Engineer: The target is an N-acetyltransferase domain-containing protein from Leifsonia.

Target sequence: MSETTIRRNDEGGRYELSIDGEIAGYADFRQQPGSIIVTHTQTLRDFKGHGVATRLTEWMLADARDRGERVVPKCPFLVEYLETHHQFDDIIDRG

Starting nanobody, numbered sequentially: EVQLVESGGGLVQPGGSLRLSCAASGRITNIYEMGWYRQAPGKGRELVAGINLIVGSAGYADSVKGRFTISRDNAKNTLYLQMNSLRPEDTAVYYCAFILASKEENILRLYFYWGQGTLVTVSS

Predicted starting complex, target first:
Amino acid sequence: MSETTIRRNDEGGRYELSIDGEIAGYADFRQQPGSIIVTHTQTLRDFKGHGVATRLTEWMLADARDRGERVVPKCPFLVEYLETHHQFDDIIDRG
Amino acid sequence: EVQLVESGGGLVQPGGSLRLSCAASGRITNIYEMGWYRQAPGKGRELVAGINLIVGSAGYADSVKGRFTISRDNAKNTLYLQMNSLRPEDTAVYYCAFILASKEENILRLYFYWGQGTLVTVSS
């Protein structure tokens, strides 16, 4: 059984995805009142399946919604994801 | 402690159909995703179709869109893959996966459980 973890690192300003204890990807954000600006997404290692970047993005959006935060999408991967996935449109602040 | 058993594979002619089943048993709680993956000889394991229960969406690889349909029976903890218009390039071992989640305030943990695989051969 492999273990994937996704966590929000508030001190580092990023969401981190780890596979078996190793960082595989992250999404950087800047904290604003009531929102986060997602500025960069990096995949250090891909794993077949839903992919590191996709899982990271989906959890980040779900977590932001749970926290009552809006998301300002400034990284290319997230902008592209939102063009084809609309389930999070209620929390997206395009500016 | 989750056990997955795939069935429904076999030999079929091009243009034919198969229905794969994945029966899950054991303690099945907090399902994050369920999916079908395949691995052709000499290739890596790739996602074919998946259901993400957190975001509420089903997704398909481009190569199977319009031909394959993923579905589930909640009462039986059973995942299905209906495969229509089969092609020789669909030949692979098909694996079922259940991904269970454990969530804390700032962290999500995902645990992957795999079945043994079922062979699908599409040939004249």

Analyst: Every structure and binding effect here is computed, not measured.

Engineer: The first step makes Ser57Asp and Leu110Tyr in the binder. Ser57 grazes target Gln87, while Leu110, in CDR3, lies against target Thr4 and pairs with its backbone. Is the variant affinity-enhancing, affinity-reducing or neutral?

Analyst: Strongly affinity-reducing, by prediction, so the start remains the working design. No reliable pose emerges. Tyrosine may be too bulky, or aspartate repelled by target Glu58.

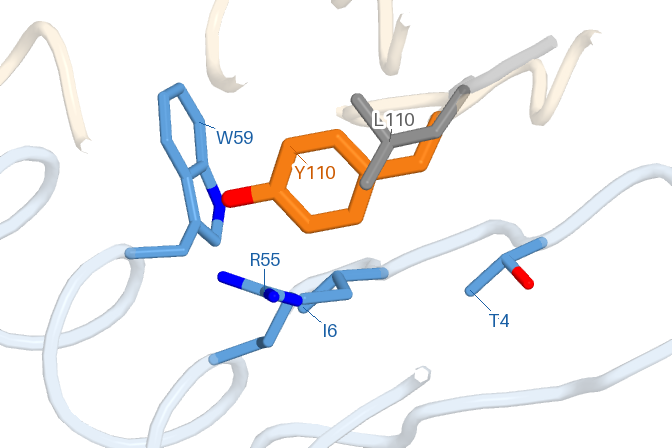
Leu110Tyr beside target Thr4, Ile6, Arg55 and Trp59, with the old side chain gray, the new orange and the target blue. The close-ups each come from a single predicted structure, whose polar contacts are dashed; the text counts only contacts that most of the models share.

Engineer: Next come Ile107Leu and Tyr111Ser. Ile107 rests on target Thr5, and Tyr111 on target Met1 and Glu3. Would switching improve our hit?

Analyst: No, it's a predicted lateral change, and isn't kept. Leu107 adds contact with target Arg7, while Ser111 only skims target Ser2. The ring at 111 seems dispensable.

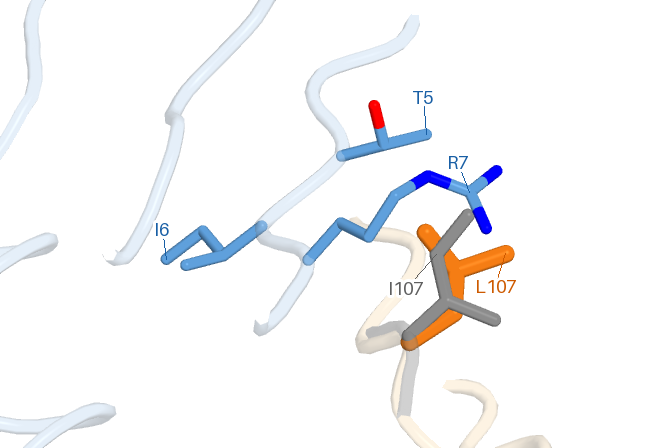
Ile107Leu near target Thr5, Ile6 and Arg7.

Engineer: Tyr32 in CDR1 brushes target Trp59, and Phe112 brushes target Met1, Ser2, Thr4 and Arg55. Do Tyr32Asp and Phe112Asn leave affinity intact?

Analyst: No, predicted affinity drops steeply, with no dependable pose. Either ring may shield surface that a small polar group cannot.

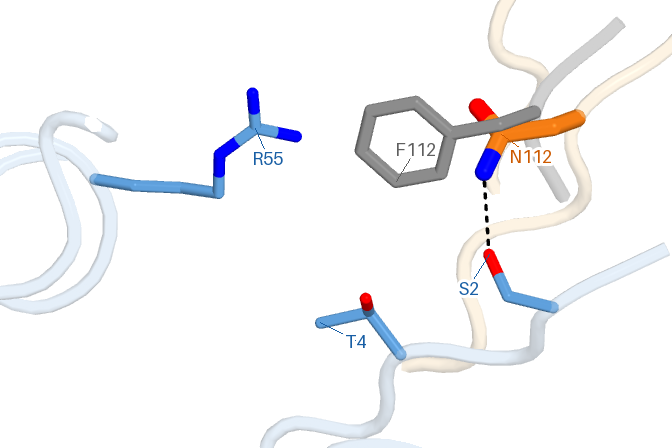
Phe112Asn near target Ser2, Thr4 and Arg55.

Engineer: Ile54 in CDR2 just reaches target Ala62, and Ile107 sits on target Thr5. If built, would the Ile54Tyr, Ile107Thr variant beat the working design?

Analyst: Most likely yes, by a wide predicted margin, and it becomes the working design. Tyr54 covers target Ala62 and hydrogen-bonds to Asp66, while Thr107 makes only light contact. Binder Val55 and Ser57 gain hydrogen bonds to target Gln87 and Glu58. Tyrosine's reach plausibly helps, though neither replacement is isolated.

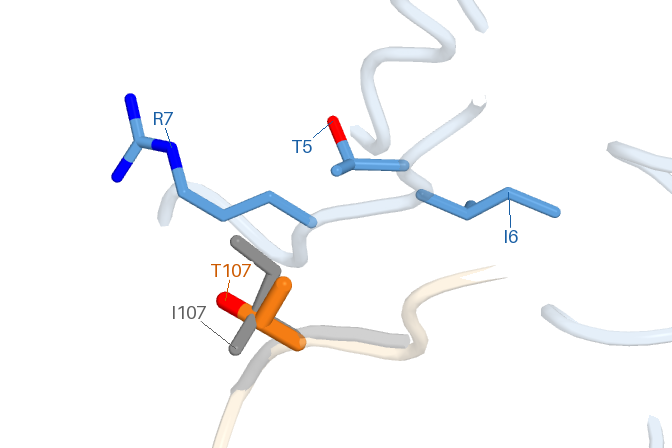
Ile107Thr beside target Thr5, Ile6 and Arg7.

Engineer: Say we engineer in Tyr54Asn and Leu108Arg. Tyr54 has those new contacts; Leu108 pairs with target Ile6's backbone and nestles against Ile6 and Trp59. Gain, loss or no real change?

Analyst: A large predicted loss, without a credible pose. Arginine probably puts charge in a greasy spot, and asparagine lacks tyrosine's reach.

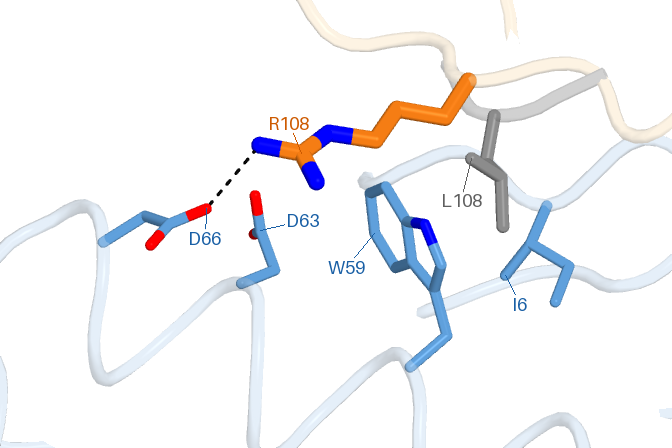
Leu108Arg among target Ile6, Trp59, Asp63 and Asp66.

Engineer: Lys103 forms a salt bridge with target Asp66, and Thr107 skims target Thr5, Ile6 and Arg7. How would you classify Lys103Ala with Thr107Ser?

Analyst: Neutral in the prediction, so we leave it. Ala103 loses contact, and Ser107 leans on target Arg7. The bridge appears expendable, perhaps because water competes for its charges.

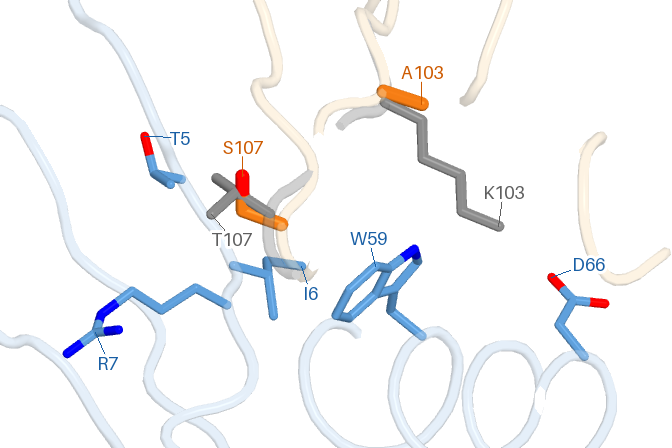
Thr107Ser and Lys103Ala with target Thr5, Ile6, Arg7, Trp59 and Asp66.

Engineer: Tyr32 now lies on target Trp59, and Tyr111 grazes target Glu3. Would Tyr32Arg with Tyr111Arg be an improvement?

Analyst: No, a major predicted setback. Arg111 gains a salt bridge with target Glu3 and touches Met1, but Arg32 hardly reaches Trp59, and the hydrogen bonds from binder Val55 and Ser57 disappear. Losing ring-to-ring contact may outweigh the new charge pair.

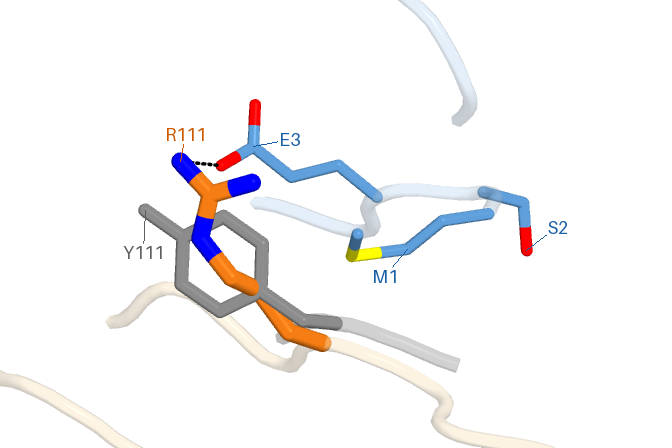
Tyr111Arg beside target Met1, Ser2 and Glu3.

Engineer: Leu108 and Leu110 pair with the target backbone at Ile6 and Thr4, and also touch target Trp59 and Arg55, respectively. Does affinity survive Leu108Pro with Leu110Gly?

Analyst: No, computed affinity falls sharply, and the pose is uncertain. Proline lacks the amide hydrogen used in strand pairing and glycine has no side chain, so both could undermine this grip.

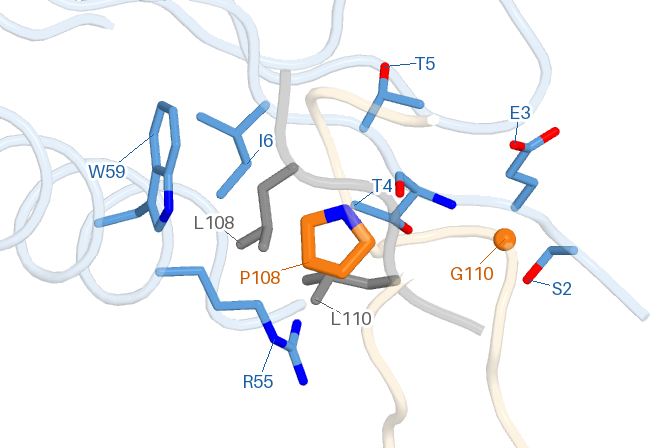
Leu108Pro and Leu110Gly laid onto the earlier design's pose, with target Ser2 through Ile6, Arg55 and Trp59.

Engineer: Consider Leu108Gly and Arg109Tyr. Leu108 lies against target Ile6 and Trp59; Arg109 bridges to target Glu3 and rests on Thr5. Would this beat the working design?

Analyst: Probably not; it is predicted to fall far short. Gly108 keeps the backbone bond and Tyr109 still touches target Thr5, but the leucine packing, the salt bridge and binder Tyr54's hydrogen bond go. Backbone pairing alone seems insufficient.

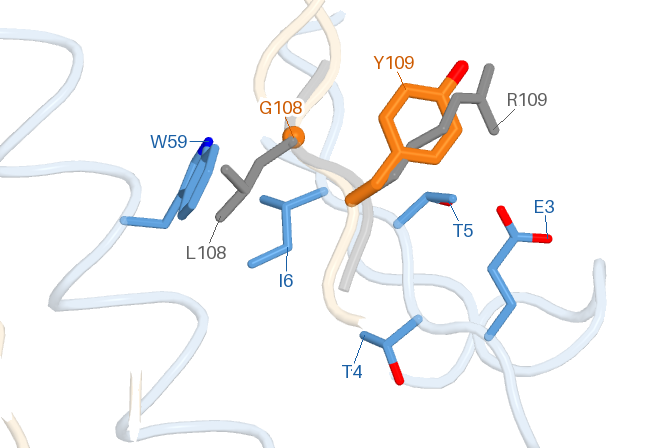
Leu108Gly and Arg109Tyr with target Glu3 through Ile6 and Trp59.

Engineer: Ser57 hydrogen-bonds to target Glu58, and Phe112 lightly touches target Ser2, Thr4 and Arg55. Gain, loss or no change from Ser57Thr and Phe112Arg?

Analyst: A heavy loss, as modelled. Thr57 has no lasting contact. Arg112 pairs with target Ser2's backbone but sits near target Arg55, which loses contacts with binder Glu33 and Tyr37. Charge repulsion is a likely cause.

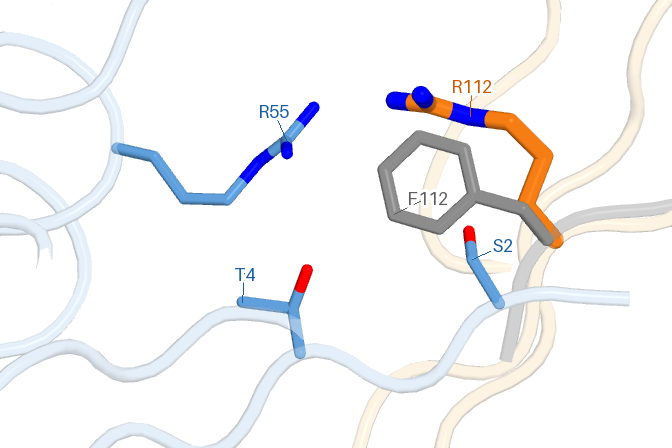
Phe112Arg near target Ser2, Thr4 and Arg55.

Engineer: Glu33 forms a salt bridge with target Arg55. Asn106 pairs with target Arg8's backbone and hydrogen-bonds to Arg67. How do Glu33Ala and Asn106Phe classify?

Analyst: As strongly affinity-reducing in the prediction, with no trustworthy pose. Both remove polar partners of target arginines, and either could be responsible.

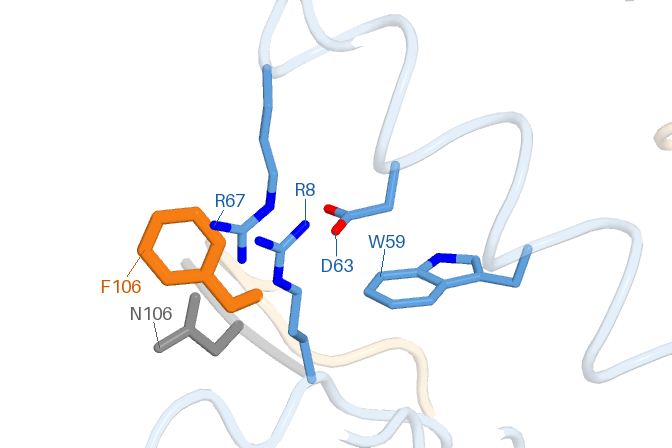
Asn106Phe among target Arg8, Trp59, Asp63 and Arg67.

Engineer: Met34 in CDR1 has no stable target contact, and Ala58 in CDR2 grazes target His85. Would Met34Val with Ala58Ile improve our hit?

Analyst: Yes, a predicted improvement, and both carry forward. Neither new residue holds a target contact, so the contacts don't explain it.

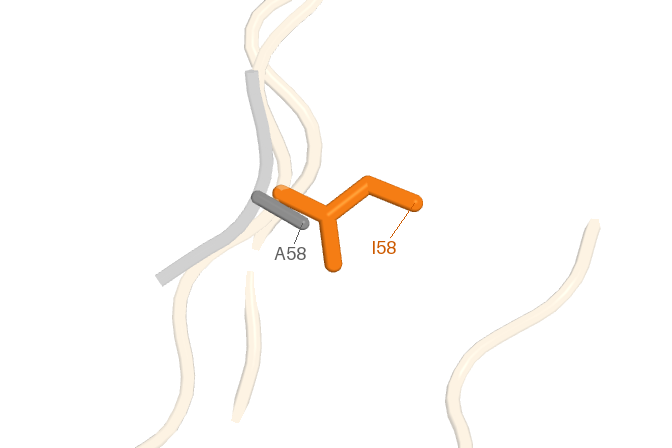
Ala58Ile, with no target residue close enough to draw.

Engineer: Ile31 has no regular partner on the target, while Tyr111 here rests on target Met1 and Glu3. Do Ile31Leu and Tyr111Thr leave affinity unchanged?

Analyst: No, predicted affinity actually increases, giving a new working design. Leu31 stays out of contact and Thr111 skims target Met1 and Ser2. Binder Arg109 settles against target Glu3, and binder Glu105 gains a backbone hydrogen bond to target Arg67. CDR3 may seat better, though the credit can't be divided.

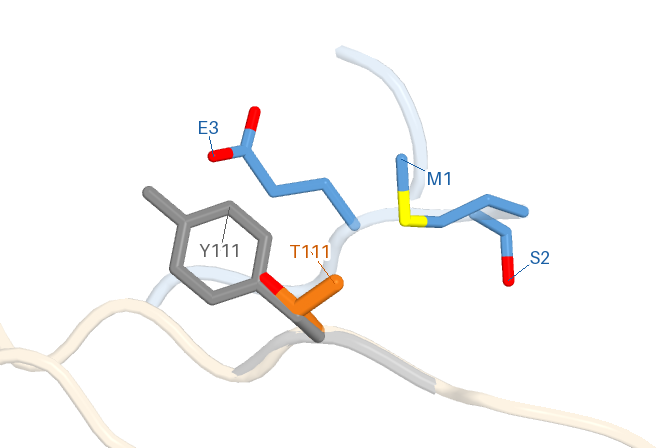
Tyr111Thr beside target Met1, Ser2 and Glu3.

Engineer: Ser57 bonds to target Glu58, and Thr111 has just those light contacts. Would Ser57Thr with Thr111Ile beat the working design?

Analyst: Probably not; they're predicted to be even, so nothing changes. Thr57 keeps the bond and meets target His85, Ile111 touches target Glu3, and binder Val55 loses its hydrogen bond. Threonine seems tolerable at 57, pointing to Phe112Arg as the earlier problem.

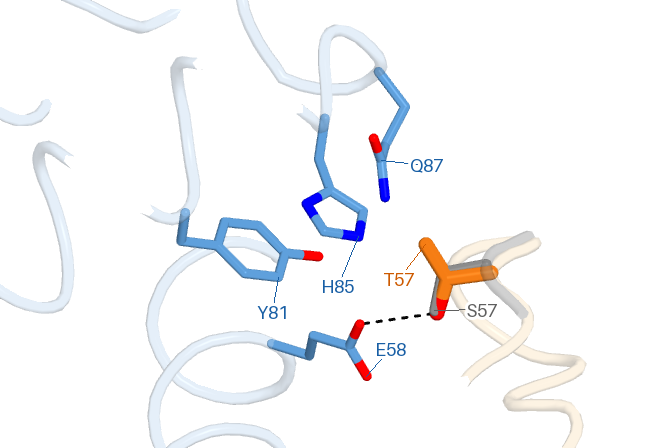
Ser57Thr with target Glu58, Tyr81, His85 and Gln87.

Engineer: Say we make Ser57Ala and Thr107Ile, where Ser57 bonds to target Glu58 and Thr107 now rests on target Thr5. Gain, loss or neither?

Analyst: No real change is predicted, and it isn't adopted. Ala57 loses the bond, and Ile107 leans on target Arg7. Restoring isoleucine seems harmless, suggesting Tyr54 drove the earlier gain.

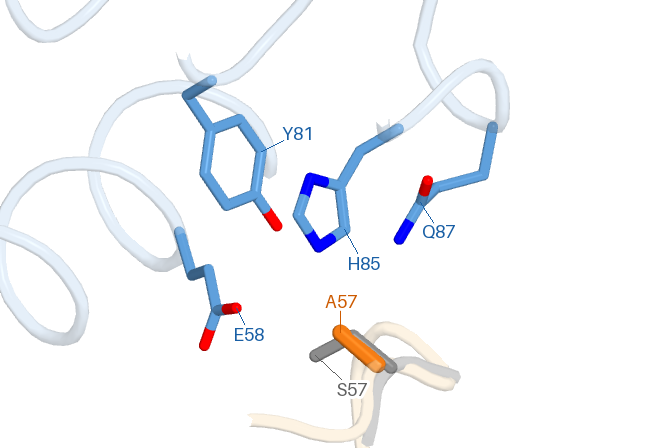
Ser57Ala with target Glu58, Tyr81, His85 and Gln87.

Engineer: Tyr32 lies on target Trp59; Arg109 touches target Thr5 and bridges to Glu3. What class do Tyr32Arg and Arg109Asn fall into?

Analyst: Affinity-reducing, by a large computed margin. Arg32 again hardly meets target Trp59, and Asn109 trades the salt bridge for a hydrogen bond to target Thr5. Either loss could matter.

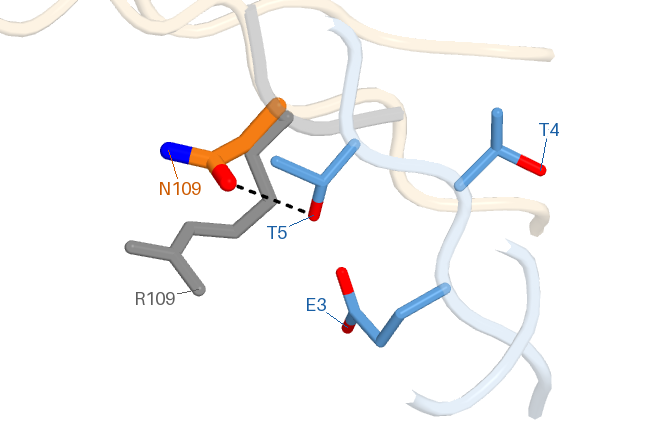
Arg109Asn beside target Glu3, Thr4 and Thr5.

Engineer: Ser57 bonds to target Glu58, and Leu110 lies against target Thr4 and Arg55. Would switching to Ser57Gly with Leu110Asn help?

Analyst: No, it's a predicted setback. Gly57 loses contact, and Asn110 retains only the backbone bond to target Thr4. Since alanine seemed acceptable at 57, the missing leucine packing is the likelier cause.

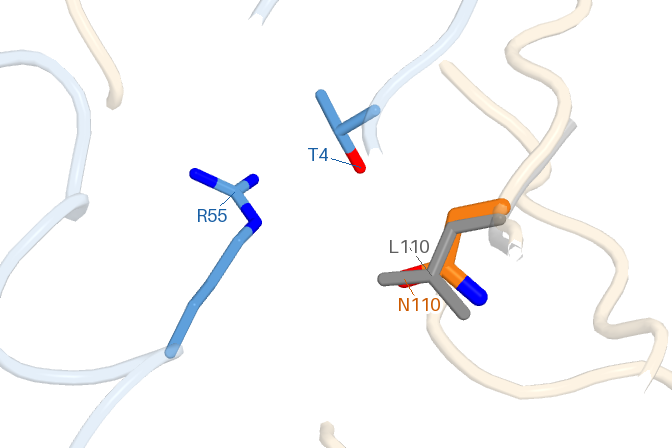
Leu110Asn near target Thr4 and Arg55.

Engineer: Tyr54 covers target Trp59 and Ala62 and bonds to Asp66, while Thr107 touches target Thr5. Is affinity intact after Tyr54Glu and Thr107Tyr?

Analyst: No, modelled affinity drops. Tyr107 touches target Thr5 and Arg7, but Glu54 disengages, and binder Tyr32 and Lys103 come off target Trp59. Glutamate probably suits neither that ring nor acidic Asp66.

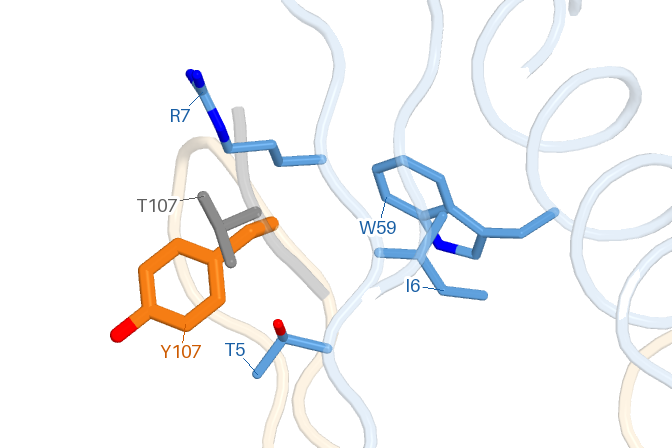
Thr107Tyr with target Thr5, Ile6, Arg7 and Trp59.

Engineer: Take Tyr54Asn and Leu110Ile, with Tyr54 on that same patch and Leu110 against target Thr4 and Arg55. Would it beat the working design?

Analyst: Probably not; the prediction puts it far behind. Asn54 only grazes target Ala62, and Ile110 holds target Thr4 but loses Arg55. Binder Tyr32 and Lys103 again leave target Trp59, suggesting Tyr54 supports that cluster.

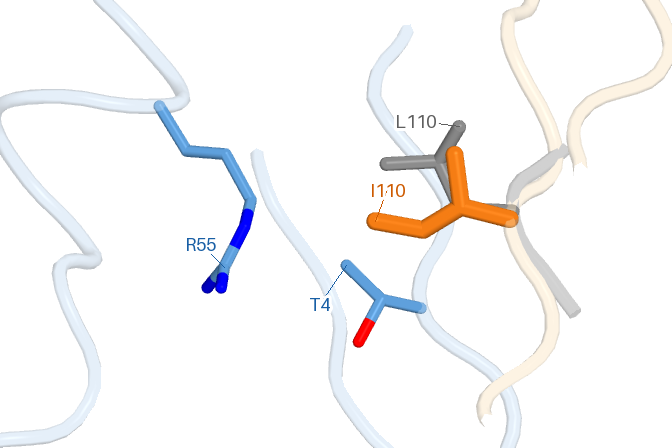
Leu110Ile near target Thr4 and Arg55.

Engineer: Which design is best overall?

Analyst: The one carrying Ile31Leu, Met34Val, Ile54Tyr, Ala58Ile, Ile107Thr and Tyr111Thr. It is predicted to bind far better than the start, with a confidently modelled interface.

Final sequence: EVQLVESGGGLVQPGGSLRLSCAASGRITNLYEVGWYRQAPGKGRELVAGINLYVGSIGYADSVKGRFTISRDNAKNTLYLQMNSLRPEDTAVYYCAFILASKEENTLRLTFYWGQGTLVTVSS

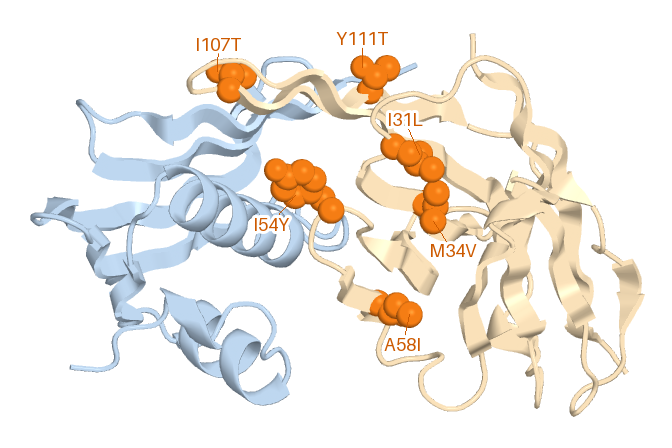
The final complex, target pale blue and binder pale orange, with side chains that differ from the start as orange spheres.

Engineer: What does this target want from a binder?

Analyst: The predictions favor a CDR3 that runs along the target's first strand, with binder positions 106, 108, 110 and 112 pairing with the backbone of target Arg8, Ile6, Thr4 and Ser2. They favor leucines at 108 and 110 for packing, and tyrosines at 32 and 54 around target Trp59, the latter also reaching Asp66. Binder Arg109, Glu33 and Asn106 supply polar partners for target Glu3, Arg55 and Arg67, and Phe112 looks worth keeping. Binder positions 57, 103, 107 and 111 appear more forgiving.

Because replacements come in pairs, single assignments remain inferences. Still, the predictions argue against charge at 32, 54 or 108, proline or glycine in place of the paired leucines, and a positive side chain beside target Arg55.